A nanobody against a VapC family toxin

A tyrosine on a helix, with aliphatic side chains and charged groups for neighbors, marked the binding site on this target, a type II toxin-antitoxin system VapC family toxin from Cytophagales. The binder was a nanobody of 116 residues. Every structure and every verdict on binding here came from computation, with no experiment behind it.

The target sequence: MYLLDTNVIIDYCNSKLPIQARVYIEKLEPAISFITVIELFAGIGISKEEKTILEKFVELSLVYDKIGSDIIDTTIKIRIKSKAKLPDCIIAATAIVHNLVLLTRNVDDFKNIEGLHVINPHIL

The starting nanobody: EVQLVESGGGLVQAGGSLRLFCAASGFTFSSYSMAWLRQAPGKRREWVALIAEDDQTGYADSVKDRFTISRDNAKNTVSLQMNSLKPEDTAIYFCARHLPFFNDLWGQGTQVTVSS

Computed backbone of the complex, before any changes:
């Protein structure tokens, strides 16, 4: 099970992912955080075509939108120990608690978070 | 009318070869990625091969080096060459127009049966 970050989703929609990354993602059942849903649709400049694709993608994805004490506690631990911004801390906590691998272009934003497995699909 | 029509399925002995074709109409074919998927009896539909707008290709591990996807933008066709066929390749094969993360247009499917 894999948790997809906003930048990977946008890169795929904008044809910026190489074929090996697209193949890698095709083998997955996608999951996303509610943070990712907000980021996808709150962006300035989203085209009508992009919006239609993103709406269908969210419909087909497993969305982690319930925040329990385990995610809250894990988010707090990450926030204390790292300089990651709060949205990234929530995404990382979701991946850790649910034992998911995080797919993101921005590996550096997550590299110092213990218990988190991160892959950049651009360099596969 | 926007549609995909598969052909070329049939019965073949293990170790044999078969070539599937998919004719596309009603849309700008060259602007889209195209995919082949298959569904064996009692199984989920699975991805087989992908060809991008720029002709780059990708394959599922189970068919890599045995299957070849290709496209002909002048004829609006995508093909799947299947070599060294195994009984496990028995399935209905579907052509699909591929968007990021999902397929939005499907053909009716063509049956491929590989006998021992």
């Amino acid at each position: 099970m894999y948790l997809l970050d906003t930048n990977v989703i946008i890169d795929y929609c904008n044809s910026k992912l190489p074929i090996q990354a697209r193949v890698y993602i095709e083998k997955l059942e996608p999951a996303i955080s509610f943070i990712t849903v907000i980021e996808l649709f709150a962006g300035i400049g989203i085209s009508k075509e992009e919006k239609t694709i993103l709406e269908k993608f969210v419909e087909l994805s497993l969305v982690y939108d319930k925040i329990g004490s385990d995610i809250i506690d894990t988010t707090i631990k990450i926030r204390i120990k790292s300089k990651a911004k709060l949205p990234d801390c929530i995404i990382a906590a979701t991946a850790i608690v649910h034992n998911l691998v995080l797919l993101t272009r921005n590996v550096d934003d997550f590299k110092n978070i213990e218990g988190l497995h991160v892959i950049n699909p651009h360099i596969l | 009318e926007v549609q995909l029509v598969e052909s070329g399925g049939g019965l073949v002995q293990a170790g044999g070869s078969l070539r599937l074709f998919c004719a596309a109409s009603g849309f700008t074919f060259s602007s889209y990625s195209m995919a082949w998927l298959r569904q064996a009896p009692g199984k989920r539909r699975e991805w087989v091969a992908l060809i991008a707008e720029d002709d780059q290709t990708g394959y599922a591990d189970s068919v890599k080096d045995r299957f070849t996807i290709s496209r002909d933008n002048a004829k609006n066709t995508v093909s799947l060459q299947m070599n060294s066929l195994k009984p496990e390749d028995t399935a209905i094969y579907f052509c699909a127009r591929h968007l990021p993360f999902f397929n939005d247009l499907w053909g009716q499917g063509t049956q491929v049966t590989v006998s021992s």

Residues were numbered sequentially along each chain, with no antibody numbering scheme. The tyrosine was the target's Tyr12. In the starting model, the nanobody's CDR3 lay against it and the surrounding hydrophobic surface, CDR2 met the target's Ile19 and Arg22, and the framework reached its Val23, Glu26, Lys27 and Glu29. Each round mutated the template, meaning the best design so far, and was judged against it. All mutations were in the nanobody.

1. Thr57→Val in CDR2 and Pro100→Tyr in CDR3 were predicted to be very harmful. Thr57 had only grazed the target's Ile19, but Pro100 had packed against its Tyr12, Cys13 and Ile53. The variant had no reliable pose, so its contacts could not be read. Trading a compact, rigid ring for a large aromatic may have disturbed the loop's fit.

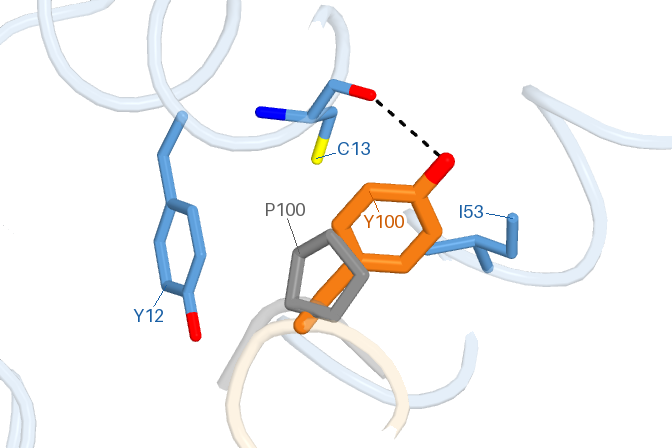
Pro100→Tyr beside the target's Tyr12, Cys13 and Ile53, with the old side chain gray, the new one orange and target residues blue, as in all close-ups. Each close-up shows one of several predicted models, with close polar atoms joined by dashes; the discussion ignores those that don't recur across predictions.

2. Glu53→Thr and Gly58→Tyr, both in CDR2, were also predicted to do great harm. Glu53 had formed a salt bridge with the target's Arg22, which neutral threonine could not replace, and Gly58 had brushed the target's Ile19 and Val23. No convincing complex emerged. Lost charge, added bulk or both could have been responsible.

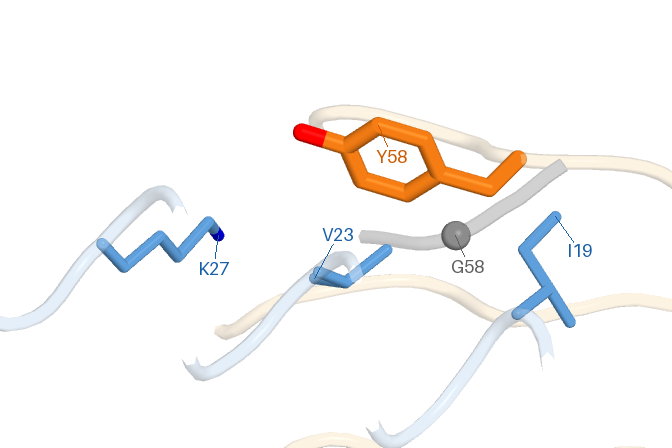
Gly58→Tyr near the target's Ile19, Val23 and Lys27.

3. The prediction for Glu53→Val, Tyr59→Thr and Phe101→Thr was strongly harmful. Besides the partner of the target's Arg22, these mutations removed the CDR3 ring that had packed on its Ile9, Tyr12, Ile25 and Phe57. Tyr59, in CDR2, had merely skimmed the target's Val23 and Lys27. The variant could not be placed with confidence, and the first and last mutations seemed the likelier causes.

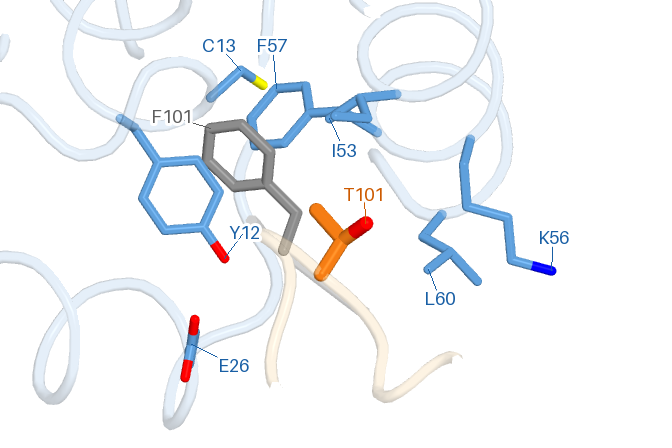
Phe101→Thr with target residues including Tyr12, Ile53 and Phe57.

4. Three CDR3 mutations, His98→Phe, Leu99→Ile and Phe101→Ile, were predicted to be severely harmful. His98 had hydrogen-bonded to the target's Tyr12 and Glu26, whereas Leu99 had made no steady contact. Phenylalanine offered no hydrogen-bonding group, and isoleucine lacked the flat face of Phe101. Either loss might explain why no dependable pose was found.

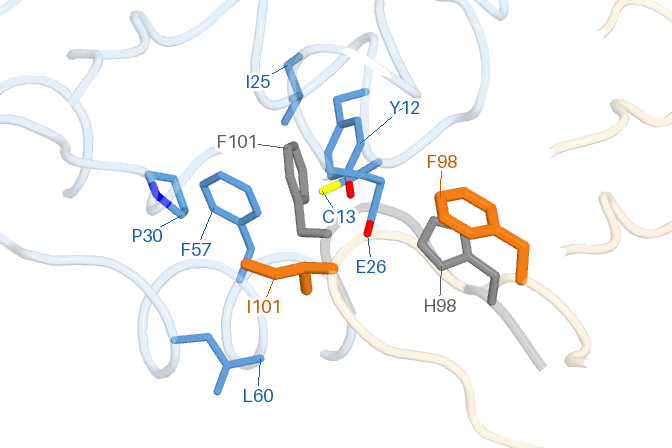
Phe101→Ile and His98→Phe among target residues including Tyr12, Ile25, Glu26 and Phe57.

5. Tyr59→Val with His98→Phe was predicted to be very harmful, and the binding mode became uncertain. Tyr59 had made only glancing contact, so suspicion fell on position 98, where a nonpolar ring would have been a poor partner for the carboxylate of the target's Glu26.

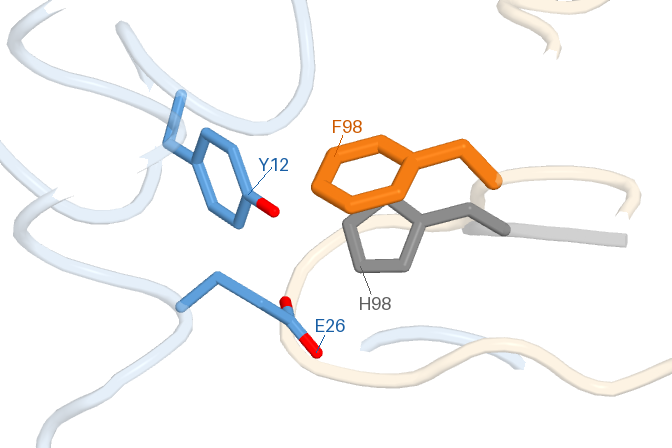
His98→Phe beside the target's Tyr12 and Glu26.

6. Thr57→Gly and Tyr59→Thr were predicted to be helpful. Gly57 still grazed the target's Ile19, and Thr59 kept a light touch on its Val23 but none on Lys27. Elsewhere, the nanobody's Ser33 gained a hydrogen bond to the target's Arg22 and Leu50 began packing on that arginine, while Trp47 stopped packing on the target's Lys27. Smaller side chains may have let CDR2 settle differently against the helix, though neither mutation could be credited alone. This variant became the template.

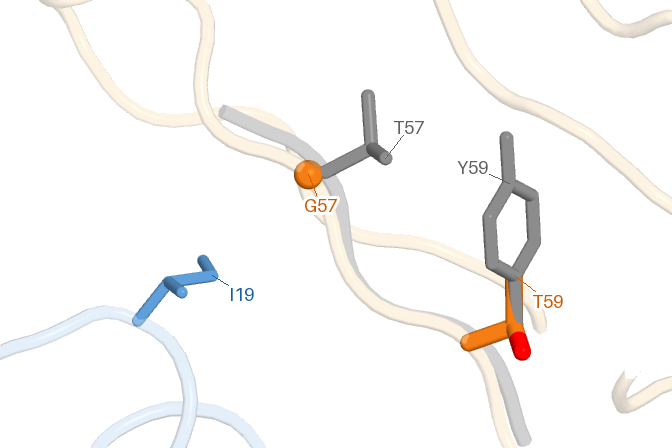
Tyr59→Thr and Thr57→Gly with the target's Ile19.

7. Gly58→Tyr, His98→Asn and Phe101→Leu were predicted to be highly harmful. In the template, Phe101 reached the target's Leu4 as well as Ile9, Tyr12, Ile25 and Phe57, and His98 kept both hydrogen bonds. Asparagine was still polar and leucine still hydrophobic, yet no trustworthy pose resulted. Shape may have mattered as much as chemical class, but the bulk added at position 58 clouded that reading.

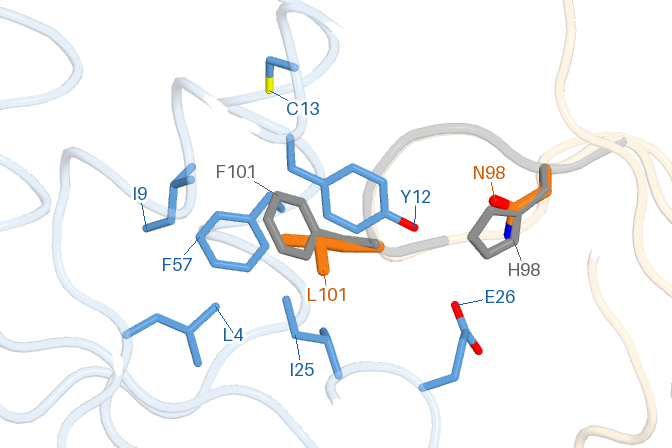
Phe101→Leu and His98→Asn, with the variant laid onto the template's pose, near target residues including Tyr12, Glu26 and Phe57.

8. Great harm was predicted for Gln56→Trp and His98→Phe. Gln56, in CDR2, had packed on the target's Ile19, a reasonable neighbor for tryptophan. The variant nevertheless had no settled pose, like the earlier ones that gave up the histidine's hydrogen bonds, so little could be learned about the tryptophan itself.

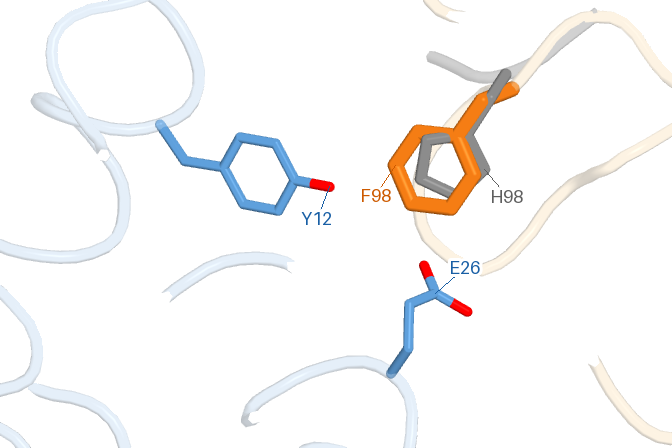
His98→Phe, with the variant laid onto the template's pose, beside the target's Tyr12 and Glu26.

9. Leu50→Phe and Gly57→Asn, both in CDR2, were predicted to be very harmful. Leu50 had packed on the target's Ile19 and Arg22, with Gly57 at the edge of Ile19. Both replacements were larger and might have crowded the helix, but there was no credible complex in which to check.

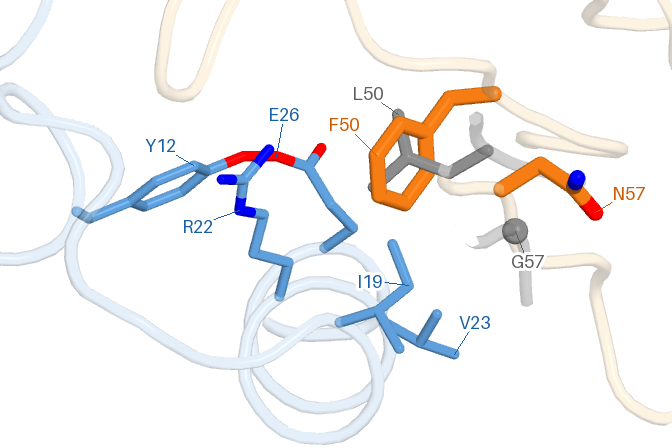
Leu50→Phe and Gly57→Asn near target residues including Ile19, Arg22 and Val23.

10. Leu50→Val, Ala52→Gly and Phe101→Leu were predicted to be strongly harmful, leaving no reliable pose. Leu50 had packed on the target's Ile19 and Arg22, and Ala52, also in CDR2, had lightly touched them. Every mutation here shrank a side chain, which could have left gaps both on that helix and around the target's Tyr12.

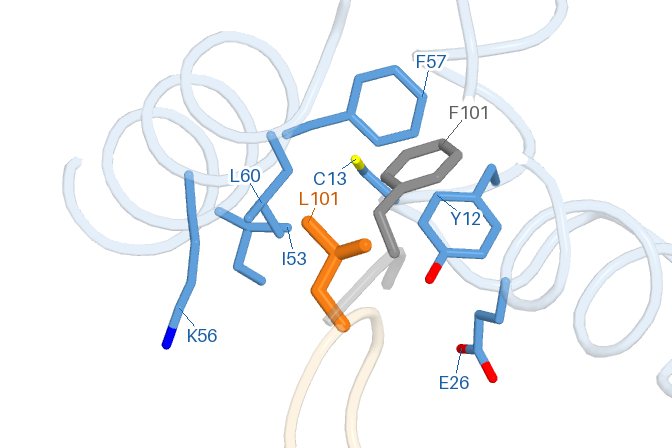
Phe101→Leu with target residues including Tyr12, Phe57 and Leu60.

11. Gly58→Leu and Phe101→Ser were predicted to be harmful. The pose shifted, and Leu58 packed on the target's Ile19, Gln20 and Val23, where glycine had made little contact. Ser101 made a backbone hydrogen bond to the target's Tyr12 in place of the ring's broad packing. The nanobody's Trp47, Leu50 and Gln56 lost their packing on the target's Glu26, Arg22 and Ile19, respectively. The new contacts apparently did not repay these losses.

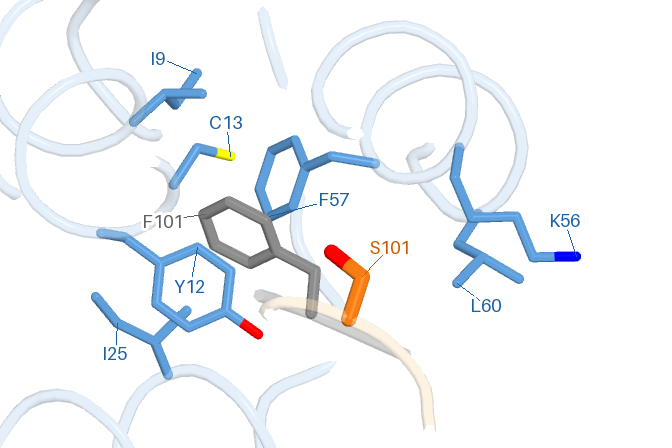
Phe101→Ser among target residues including Ile9, Tyr12, Ile25 and Phe57.

12. For Leu50→Met and Phe102→Tyr, the prediction was harmful. Met50 kept leucine's contacts with the target's Ile19 and Arg22 and added Val23. Tyr102, in CDR3, packed on the target's Ile53, Lys56 and Leu60, just as phenylalanine had. The contacts did not explain the decline.

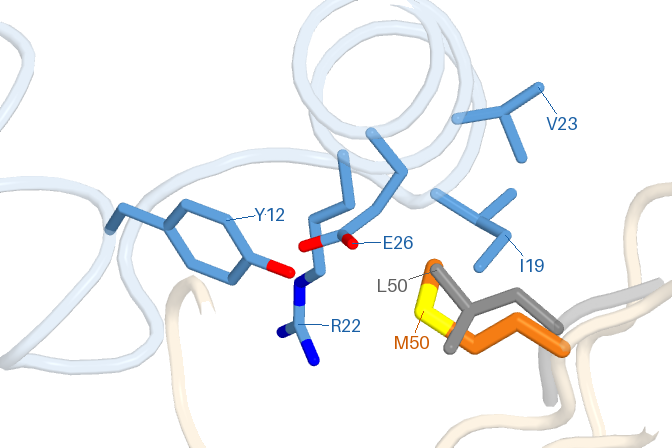
Leu50→Met near target residues including Ile19, Arg22 and Val23.

13. Glu53→Asp, Gln56→Thr and Gly57→Ile were predicted to be severely harmful. Aspartate kept the charge that had paired with the target's Arg22 but shortened its reach, while the other mutations put branched side chains where glutamine and glycine had met the target's Ile19. With the pose undetermined, these effects could not be separated.

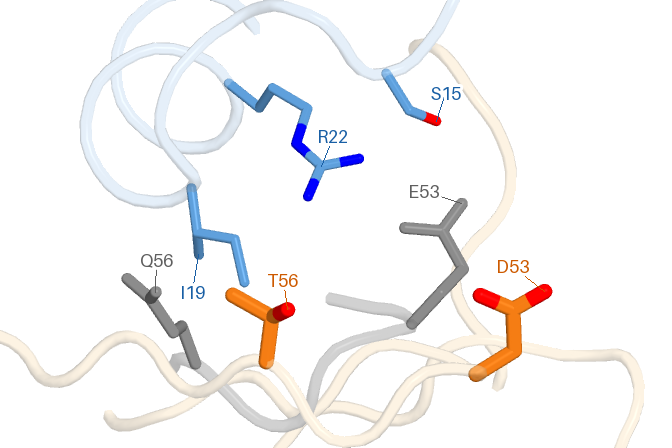
Glu53→Asp and Gln56→Thr with the target's Ser15, Ile19 and Arg22.

14. Gly57→Val, His98→Tyr and Pro100→Ile were predicted to be very harmful. The nanobody shifted, with Val57 still only grazing the target's Ile19. Tyr98 packed on the target's Glu26 but made neither of the histidine's hydrogen bonds. Ile100 traded the target's Cys13 for Phe57, kept Tyr12 and Ile53, and made a backbone hydrogen bond to Tyr12. The nanobody's Ser33 also bonded to that tyrosine, and Leu99 gained packing on the target's Ile53 and Lys56. However, Trp47 and Leu50 lost packing on the target's Glu26 and Arg22, and the framework's Asp61 lost its salt bridge to the target's Lys27. Extra CDR3 packing seemed a poor exchange for the hold on that helix.

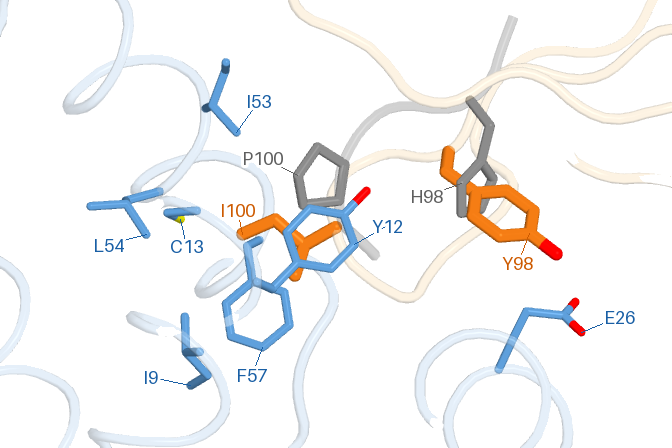
Pro100→Ile and His98→Tyr among target residues including Tyr12, Glu26, Ile53 and Phe57.

15. Gly57→Asp and Phe101→Tyr were predicted to be highly harmful, and no clear binding mode remained. One put a charge where glycine had brushed the target's Ile19. The other added a hydroxyl to the ring that had nestled among the target's Leu4, Ile9, Tyr12, Ile25 and Phe57. Burying either polar group without a partner could have been costly.

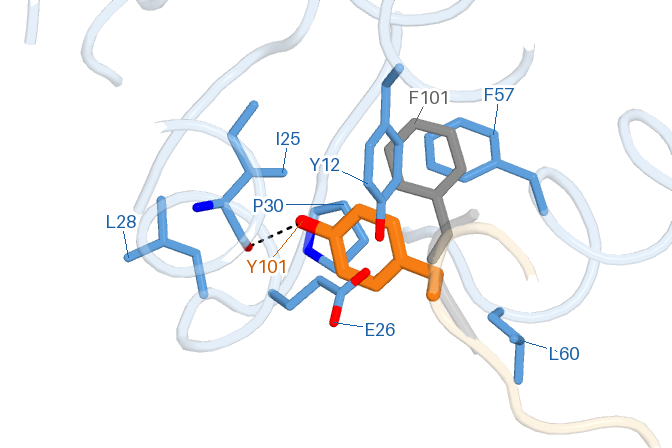
Phe101→Tyr with target residues including Tyr12, Ile25 and Phe57.

16. Ser33→Ala in CDR1, with Phe102→Tyr and Asn103→Pro in CDR3, was predicted to be very helpful. Ala33 gave up serine's hydrogen bond to the target's Arg22 and only brushed it, and His98 lost its bond to the target's Tyr12. Tyr102 kept the packing on the target's Ile53, Lys56 and Leu60, and position 103 made no steady contact before or after. The contacts therefore did not account for the gain. Proline may have stiffened CDR3 in a suitable shape, but it was never tested alone, and Tyr102 had also appeared in the setback of round 12. All three mutations entered the template.

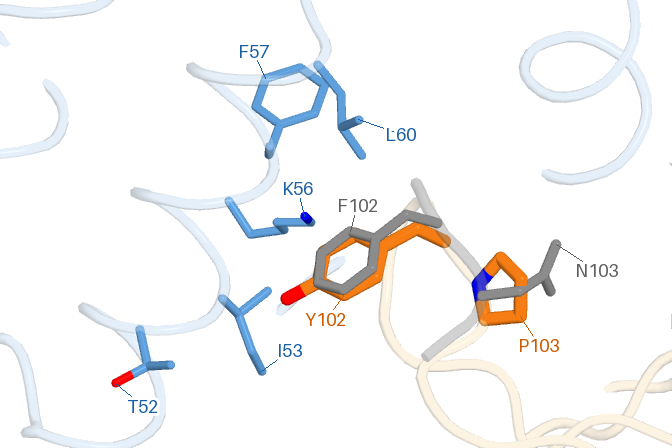
Phe102→Tyr and Asn103→Pro near target residues including Ile53, Lys56 and Leu60.

17. Ala33→Tyr, His98→Phe and Tyr102→Phe were predicted to be very harmful, with no dependable pose. Phenylalanine at 102 had served earlier templates on the same patch of the target's Ile53, Lys56 and Leu60. Likelier causes were the loss of His98's remaining hydrogen bond, to the target's Glu26, and a large ring where alanine had just touched the target's Arg22.

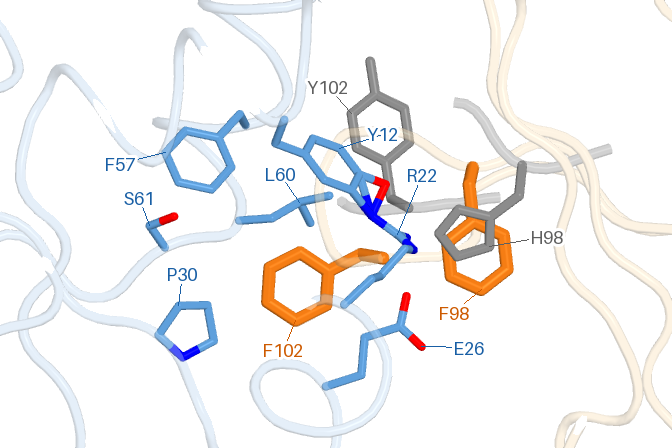
Tyr102→Phe and His98→Phe with target residues including Tyr12, Glu26, Phe57 and Leu60.

The best design was the template from round 16, carrying Ser33→Ala, Thr57→Gly, Tyr59→Thr, Phe102→Tyr and Asn103→Pro. It was predicted to be far better than the start, and its interface was modelled with confidence.

The final sequence: EVQLVESGGGLVQAGGSLRLFCAASGFTFSSYAMAWLRQAPGKRREWVALIAEDDQGGTADSVKDRFTISRDNAKNTVSLQMNSLKPEDTAIYFCARHLPFYPDLWGQGTQVTVSS

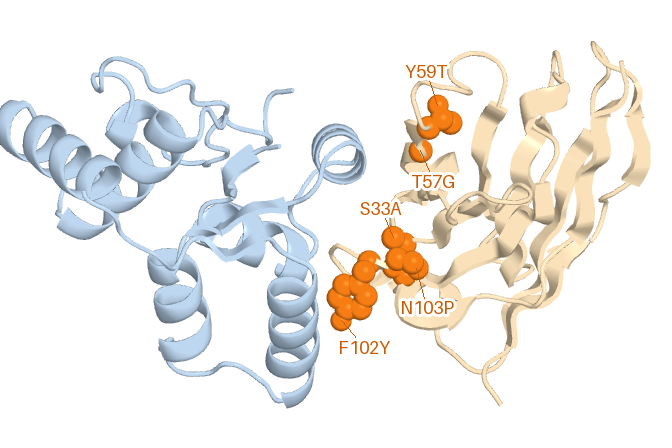
The whole final complex, with the target pale blue, the nanobody pale orange and the side chains that differ from the start as orange spheres.

So what did this target want? On its hydrophobic surface, the predictions favored a compact Pro100 against the target's Tyr12, Cys13 and Ile53, and Phe101 among its Ile9, Tyr12, Ile25 and Phe57. They also favored an aromatic at 102, finally tyrosine, across the target's Ile53, Lys56 and Leu60.

Along the neighboring helix, they favored matched polar partners: the nanobody's His98 for the target's Glu26, Asp61 for its Lys27, and Glu53 for its Arg22, with a further hydrogen bond to its Ser15 in the final model. Packing came from Trp47 on the target's Val23 and Glu26, Leu50 on its Ile19 and Arg22, and Gln56 on its Ile19. Around these contacts, the preferred design had small residues at nanobody positions 33, 57, 58 and 59, and proline at 103.

The predictions argued against replacing the nanobody's Leu50, Glu53, Gln56, His98, Pro100 or Phe101, and against adding bulk at 57 or 58. Every such variant fared worse, although mutations always came in groups and no position was tested alone. Above all, they favored keeping the grip on both patches over gaining new contacts that came with a shifted pose.